Biochemist: The target is general stress protein CsbD from Emticicia, possibly just one domain of it: MNREQLKEEWKVQKSKLLKKFSVLTEDDLFFREGHKDEMLERLQLILGKNKEELIMVFDAINQKQAKA

The starting binder is a nanobody, numbered sequentially: QVQLVESGGGLVQAGDSLRLSCAASGRISGLRAMGWFRQAPGKERERVASIRLILGPPDYADSVKGRFTISRDNAKRTLYLQMNTLKPEDTAVYYCAAAFGRYDFYWGQGTQVTVSS

Structure prediction before any mutation:
Amino acid sequence: MNREQLKEEWKVQKSKLLKKFSVLTEDDLFFREGHKDEMLERLQLILGKNKEELIMVFDAINQKQAKA
Amino acid sequence: QVQLVESGGGLVQAGDSLRLSCAASGRISGLRAMGWFRQAPGKERERVASIRLILGPPDYADSVKGRFTISRDNAKRTLYLQMNTLKPEDTAVYYCAAAFGRYDFYWGQGTQVTVSS
């Protein structure tokens, strides 16, 4: 999966996260490149989930398969 | 422009209780959530407890449910963590954290909690 495909997947994941969790705003899902961990820590507080749970949520809402 | 200062850490024995405080200073408008993380030597920092300002009950890591209680005193701008029935596994540096709008996120410097058997 290349960088453009990853960015496209994130856009789809963001949209689904905003629909799934009404408490979230687009600002909550913002991060600079290389700083995704800071966003994940912020989401842990806002959603009351640990890091592993958040990663599983992100993966579960992405139905697009990058490989077989 | 927000400062978080933790206090109340120390050396205690297993089974003891300890109460951590986190004083928030500066501009707190836009505050969305606060909580406690901890980091033991050689481990990743993990969320312990969190509370949202607008809605919902506090949330706790499974390892501390029933033993720890998070609370806020809005008048004093202070977040608390009451830690009961402490175990050696709770030994860590405990960090206060605060999330604001526009992705702003702040940490305190941490306070050491050491639980001996």

How does it sit?

Structural biologist: Every structure and outcome here comes from prediction, not measurement. The binder's A33, F37, S50 and F105 gather around the target's helical L45. Nearby, the binder's R32, R45 and R102 form salt bridges with the target's D28, E41 and D27, respectively.

Biochemist: Is the R32F variant, in CDR1, a stronger or weaker binder?

Structural biologist: Weaker, by prediction. Arginine pairs with the target's D28 and hydrogen-bonds to its V23 backbone. A phenyl ring can do neither, and no reliable pose emerges.

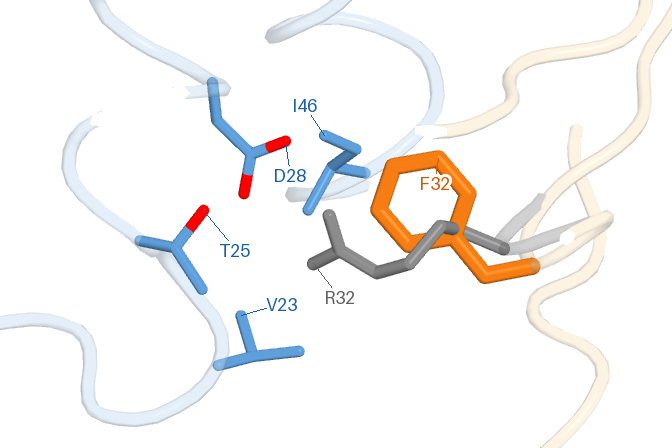
R32F near the target's V23 and D28, with the old side chain gray, the new one orange and target residues blue. Dashes in these pictures mark polar contacts in a single prediction; the description keeps to bonds found in a majority of the models.

Biochemist: Does combining M34L, S50H and A98V enhance affinity?

Structural biologist: No, predicted affinity is greatly diminished. The binder's S50 rests against the target's L45, which M34 and A98 only graze. The variant has no dependable placement; crowding is plausible, but no single substitution can be blamed.

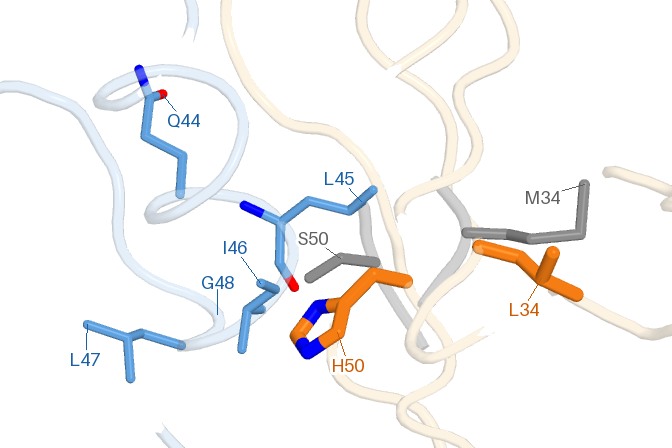
S50H and M34L beside the target's Q44, L45 and I46.

Biochemist: Would R32H compromise the binder's hold?

Structural biologist: Yes, it likely would. Histidine hydrogen-bonds to the target's D28, but the salt bridge and V23 bond disappear, although the binder's A99 gains contact with R42. A shorter, mostly neutral side chain seems a poor replacement here.

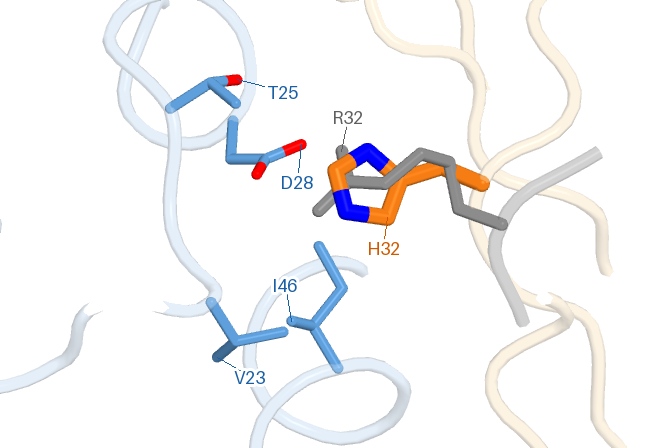
R32H near the target's V23 and D28.

Biochemist: Is M34I, in CDR1, beneficial?

Structural biologist: It is predicted to be inconsequential. Either side chain just brushes the target's L45. The binder's R52 trades its bond to the I46 backbone for packing against L47 and G48. We keep the starting design.

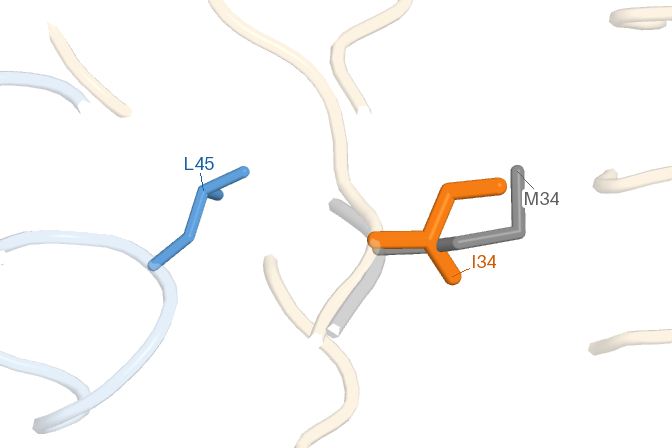
M34I beside the target's L45.

Biochemist: Is R32K with Y103R stronger or weaker?

Structural biologist: Stronger in the prediction, so this becomes the working design. Lysine keeps the salt bridge to the target's D28, though not the V23 bond. In CDR3, R103 preserves tyrosine's contacts with the target's F30 and R42 while adding packing and a salt bridge at D27. Matching both aspartates with positive charges probably helps, but neither substitution is tested alone.

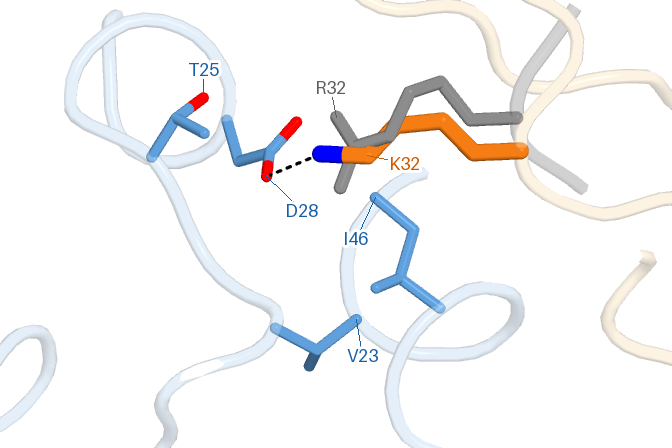
R32K near the target's V23 and D28.

Biochemist: Do D59R, A99L and F105Y together enhance affinity?

Structural biologist: No, computed affinity drops sharply. In CDR2, R59 still meets the target's G48 but brings positive charge close to K49. In CDR3, L99 reaches the target's R42 as well as I46, Y105 keeps phenylalanine's partners, and R102 gains a salt bridge to D27. Repulsion or added bulk may outweigh those gains.

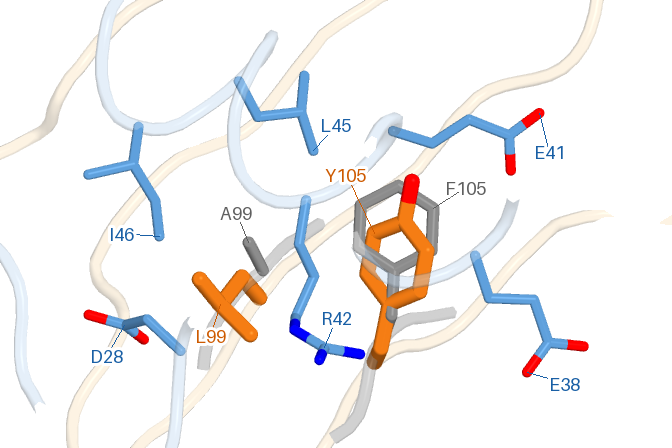
F105Y and A99L near the target's E41, R42, L45 and I46.

Biochemist: Would I28T with F105I compromise the hold?

Structural biologist: Unlikely; it probably stays the same. CDR1 position 28 makes no lasting contact either way. Of the target's E41, R42 and L45, the smaller I105 retains only E41, while the binder's A99 picks up L45, perhaps compensating.

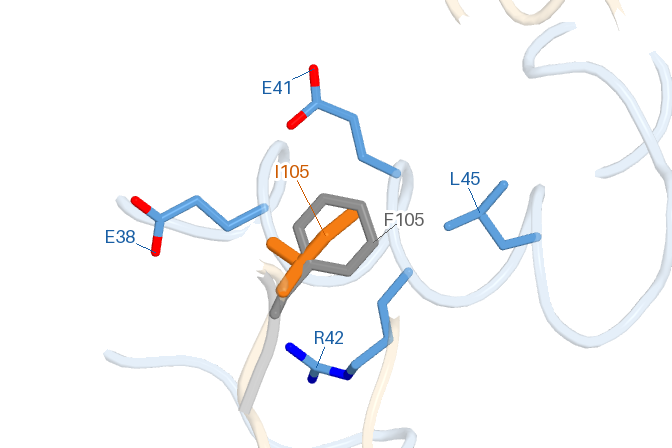
F105I near the target's E41, R42 and L45.

Biochemist: Is F105L beneficial?

Structural biologist: It makes no real difference to predicted binding. Leucine keeps the target's E41 and R42 but gives up L45, amid scattered gains and losses elsewhere. The ring appears dispensable, though the working design retains it for now.

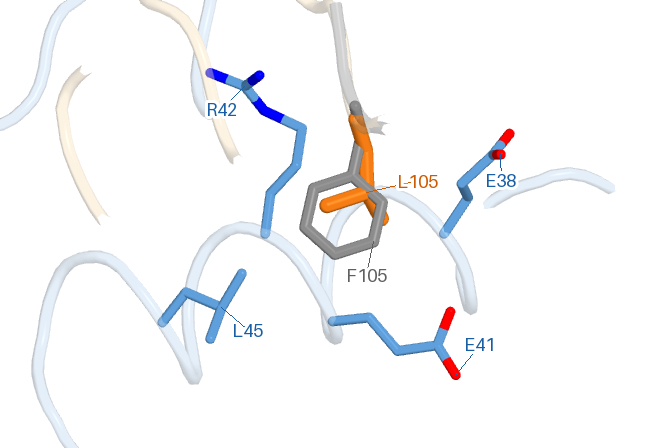
F105L near the target's E41, R42 and L45.

Biochemist: Is A97F, at the base of CDR3, stronger or weaker?

Structural biologist: Weaker, as modelled. Alanine hardly reaches the target's L45, whereas phenylalanine presses against both L45 and R42. However, the binder's F37, R47 and A99 lose contacts with Q44, G48 and I46, respectively. The ring may wedge its neighbours away.

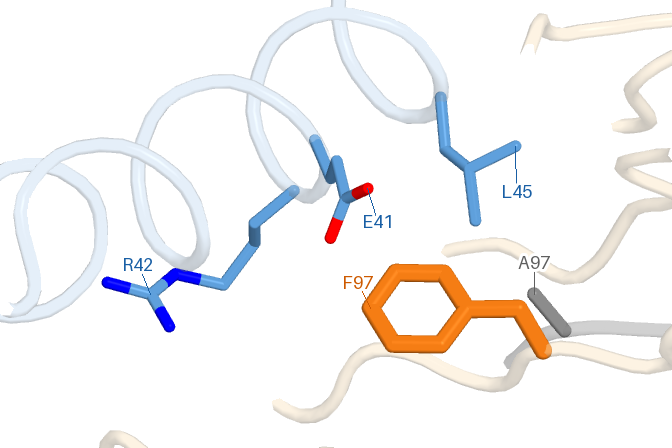
A97F near the target's R42 and L45.

Biochemist: Do P58T, F100S and F105I together enhance affinity?

Structural biologist: Yes, predicted affinity is enhanced, and all three carry forward. CDR2 position 58 stays off the target, and CDR3 position 100 still skims its D28. I105 lies against the target's E41 and R42, leaving L45. The binder's A99 gains R42 and L45, and K32 packs against D28, though R47 and L55 each lose a contact. Smaller side chains may let CDR3 settle, but the credit belongs to the set.

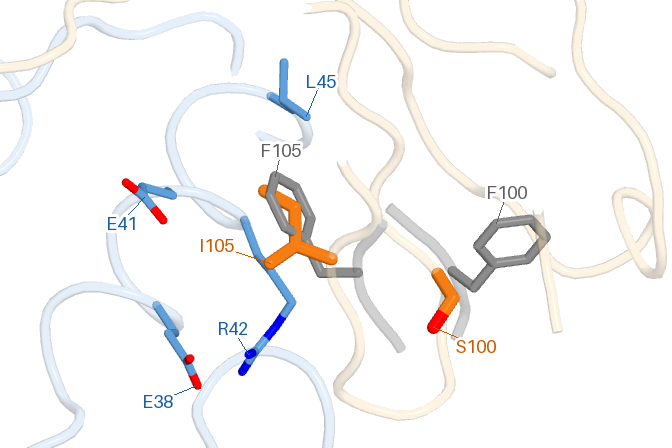
F105I and F100S, with the target's E41, R42 and L45.

Biochemist: Would R52Y with G101K compromise the hold?

Structural biologist: Unlikely; it is expected to stay about level. In CDR2, tyrosine keeps arginine's packing against the target's I46 and adds V23, both suitably nonpolar partners. K101 in CDR3 only glances off the target's T25 and D27, forming no salt bridge. Neither is retained.

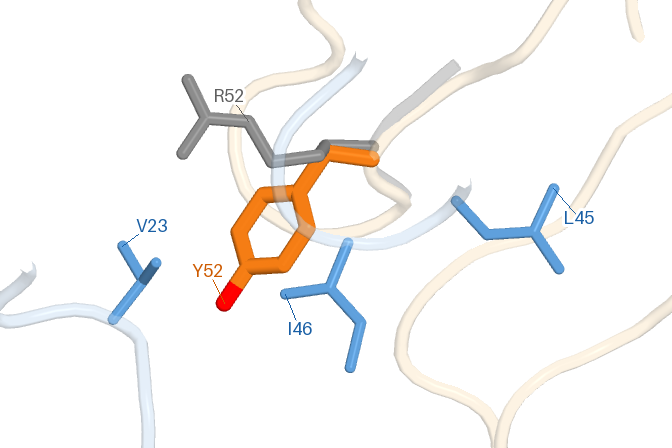
R52Y beside the target's V23 and I46.

Biochemist: Is S50A with R52S beneficial?

Structural biologist: No, the model finds it highly detrimental. A50 still touches the target's L45, but S52 no longer reaches I46. The binder's R47 also loses its bond to the K49 backbone, and A99 and I105 leave R42. Position 52 may need a large side chain, though S50A could contribute too.

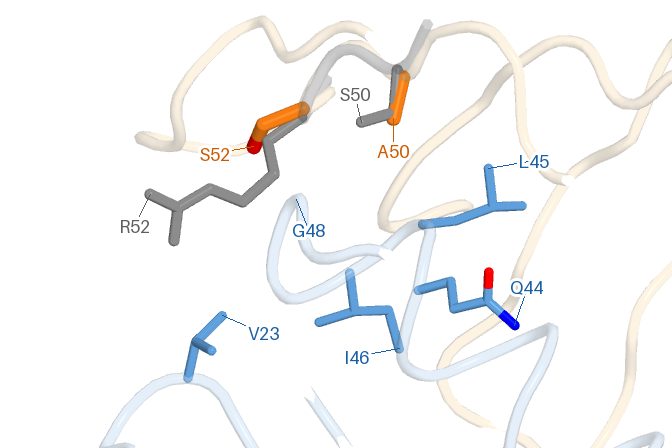
S50A and R52S near the target's L45 and I46.

Biochemist: Is the variant with K32W, G35D and S50K stronger or weaker?

Structural biologist: Predicted to be much weaker, with no trustworthy pose. By now the binder's K32 engages the target's V23, D28 and I46, and tryptophan removes its charge. The other two substitutions put charges beside the target's hydrophobic L45, which G35 only grazes and S50 contacts. Any of these could hurt.

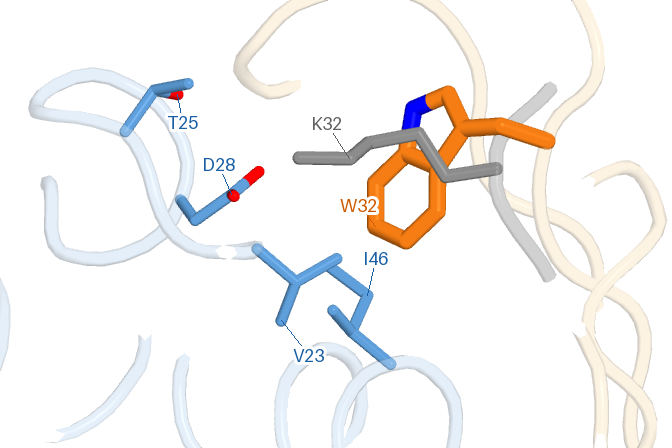
K32W laid onto the earlier design's pose, near the target's V23, D28 and I46.

Biochemist: Does S50F alone enhance affinity?

Structural biologist: No, it is greatly diminished in the prediction. Serine fits against the target's L45; with phenylalanine, no convincing complex forms. A ring should suit leucine chemically, so lack of room is the likelier problem, consistent with the histidine and lysine variants.

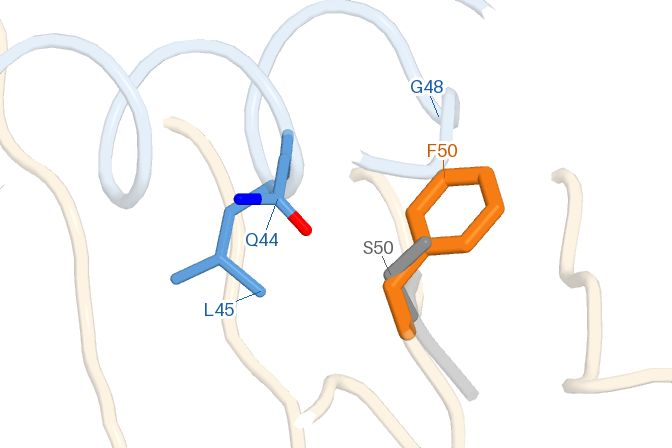
S50F near the target's Q44, L45 and G48.

Biochemist: Would L55D, in CDR2, compromise the hold?

Structural biologist: Unlikely; it would probably tighten, and this becomes the working design. Neither residue has a persistent target contact, although the binder's R52 gains packing against V23. Aspartate may suit an exposed loop better, but the contacts don't establish why.

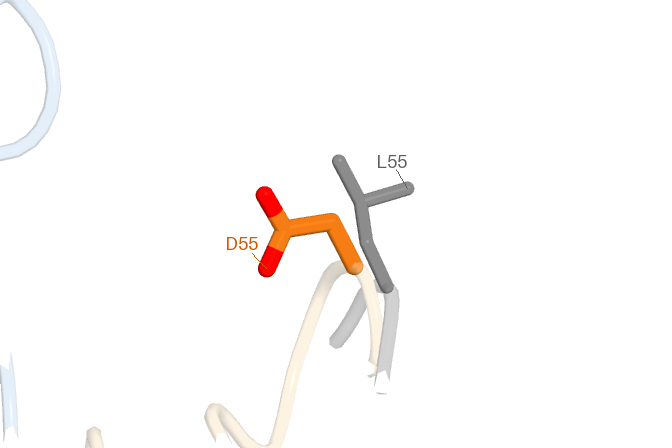
L55D, with no target residue close enough to draw.

Biochemist: Is M34F with I105V beneficial?

Structural biologist: No, it is predicted to be severely detrimental. F34, like methionine, scarcely meets the target's L45, while V105 keeps R42 but loses E41. The binder's K32 and R52 lose contacts with V23, and A99 with R42. Bulk beneath CDR1 or shortening at 105 could be responsible.

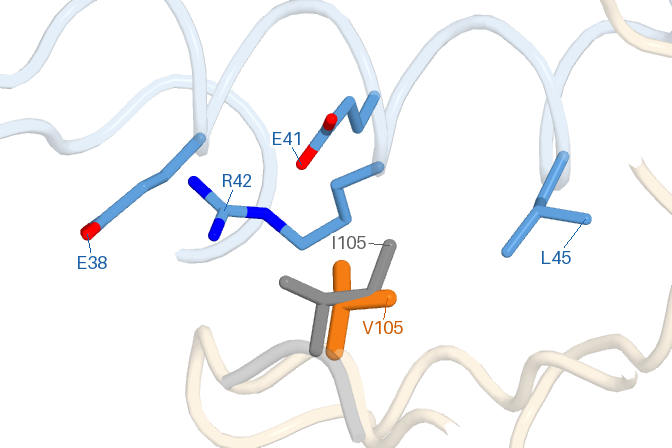
I105V near the target's E41 and R42.

Biochemist: Which design comes out best overall?

Structural biologist: The one carrying R32K, L55D, P58T, F100S, Y103R and F105I. Its predicted binding is far better than the start's, with a confidently modelled interface: QVQLVESGGGLVQAGDSLRLSCAASGRISGLKAMGWFRQAPGKERERVASIRLIDGPTDYADSVKGRFTISRDNAKRTLYLQMNTLKPEDTAVYYCAAASGRRDIYWGQGTQVTVSS

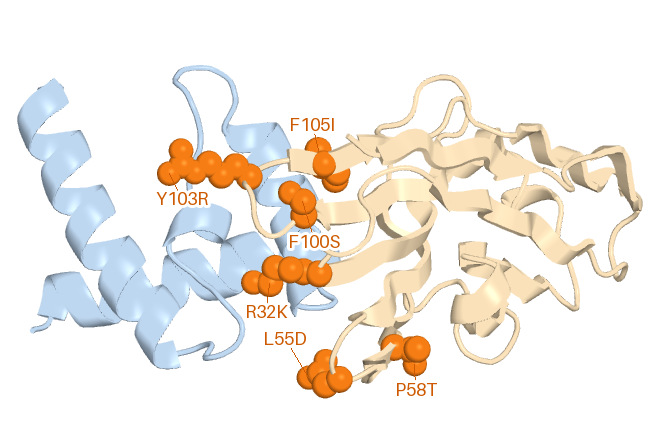
The final complex, target pale blue and binder pale orange, with side chains that differ from the start as orange spheres.

Biochemist: What does this target want from a binder?

Structural biologist: The predictions favor a close fit around its L45 and I46, using small binder residues at 33, 50 and 99, with F37 alongside. They favor positive side chains at 32, 103 and 45, facing the target's D28, D27 and E41, and R47 bonding to its K49 backbone. Binder position 52 seems to need arginine or tyrosine to reach I46, while 105 accepts phenylalanine, leucine or isoleucine beside E41 and R42. Off the interface, aspartate is preferred to leucine at 55.

They argue against bulk at 50 or 97 and against losing the charge at 32. More tentatively, since these come from combined substitutions, avoid shrinking 52 or placing positive charge near the target's K49.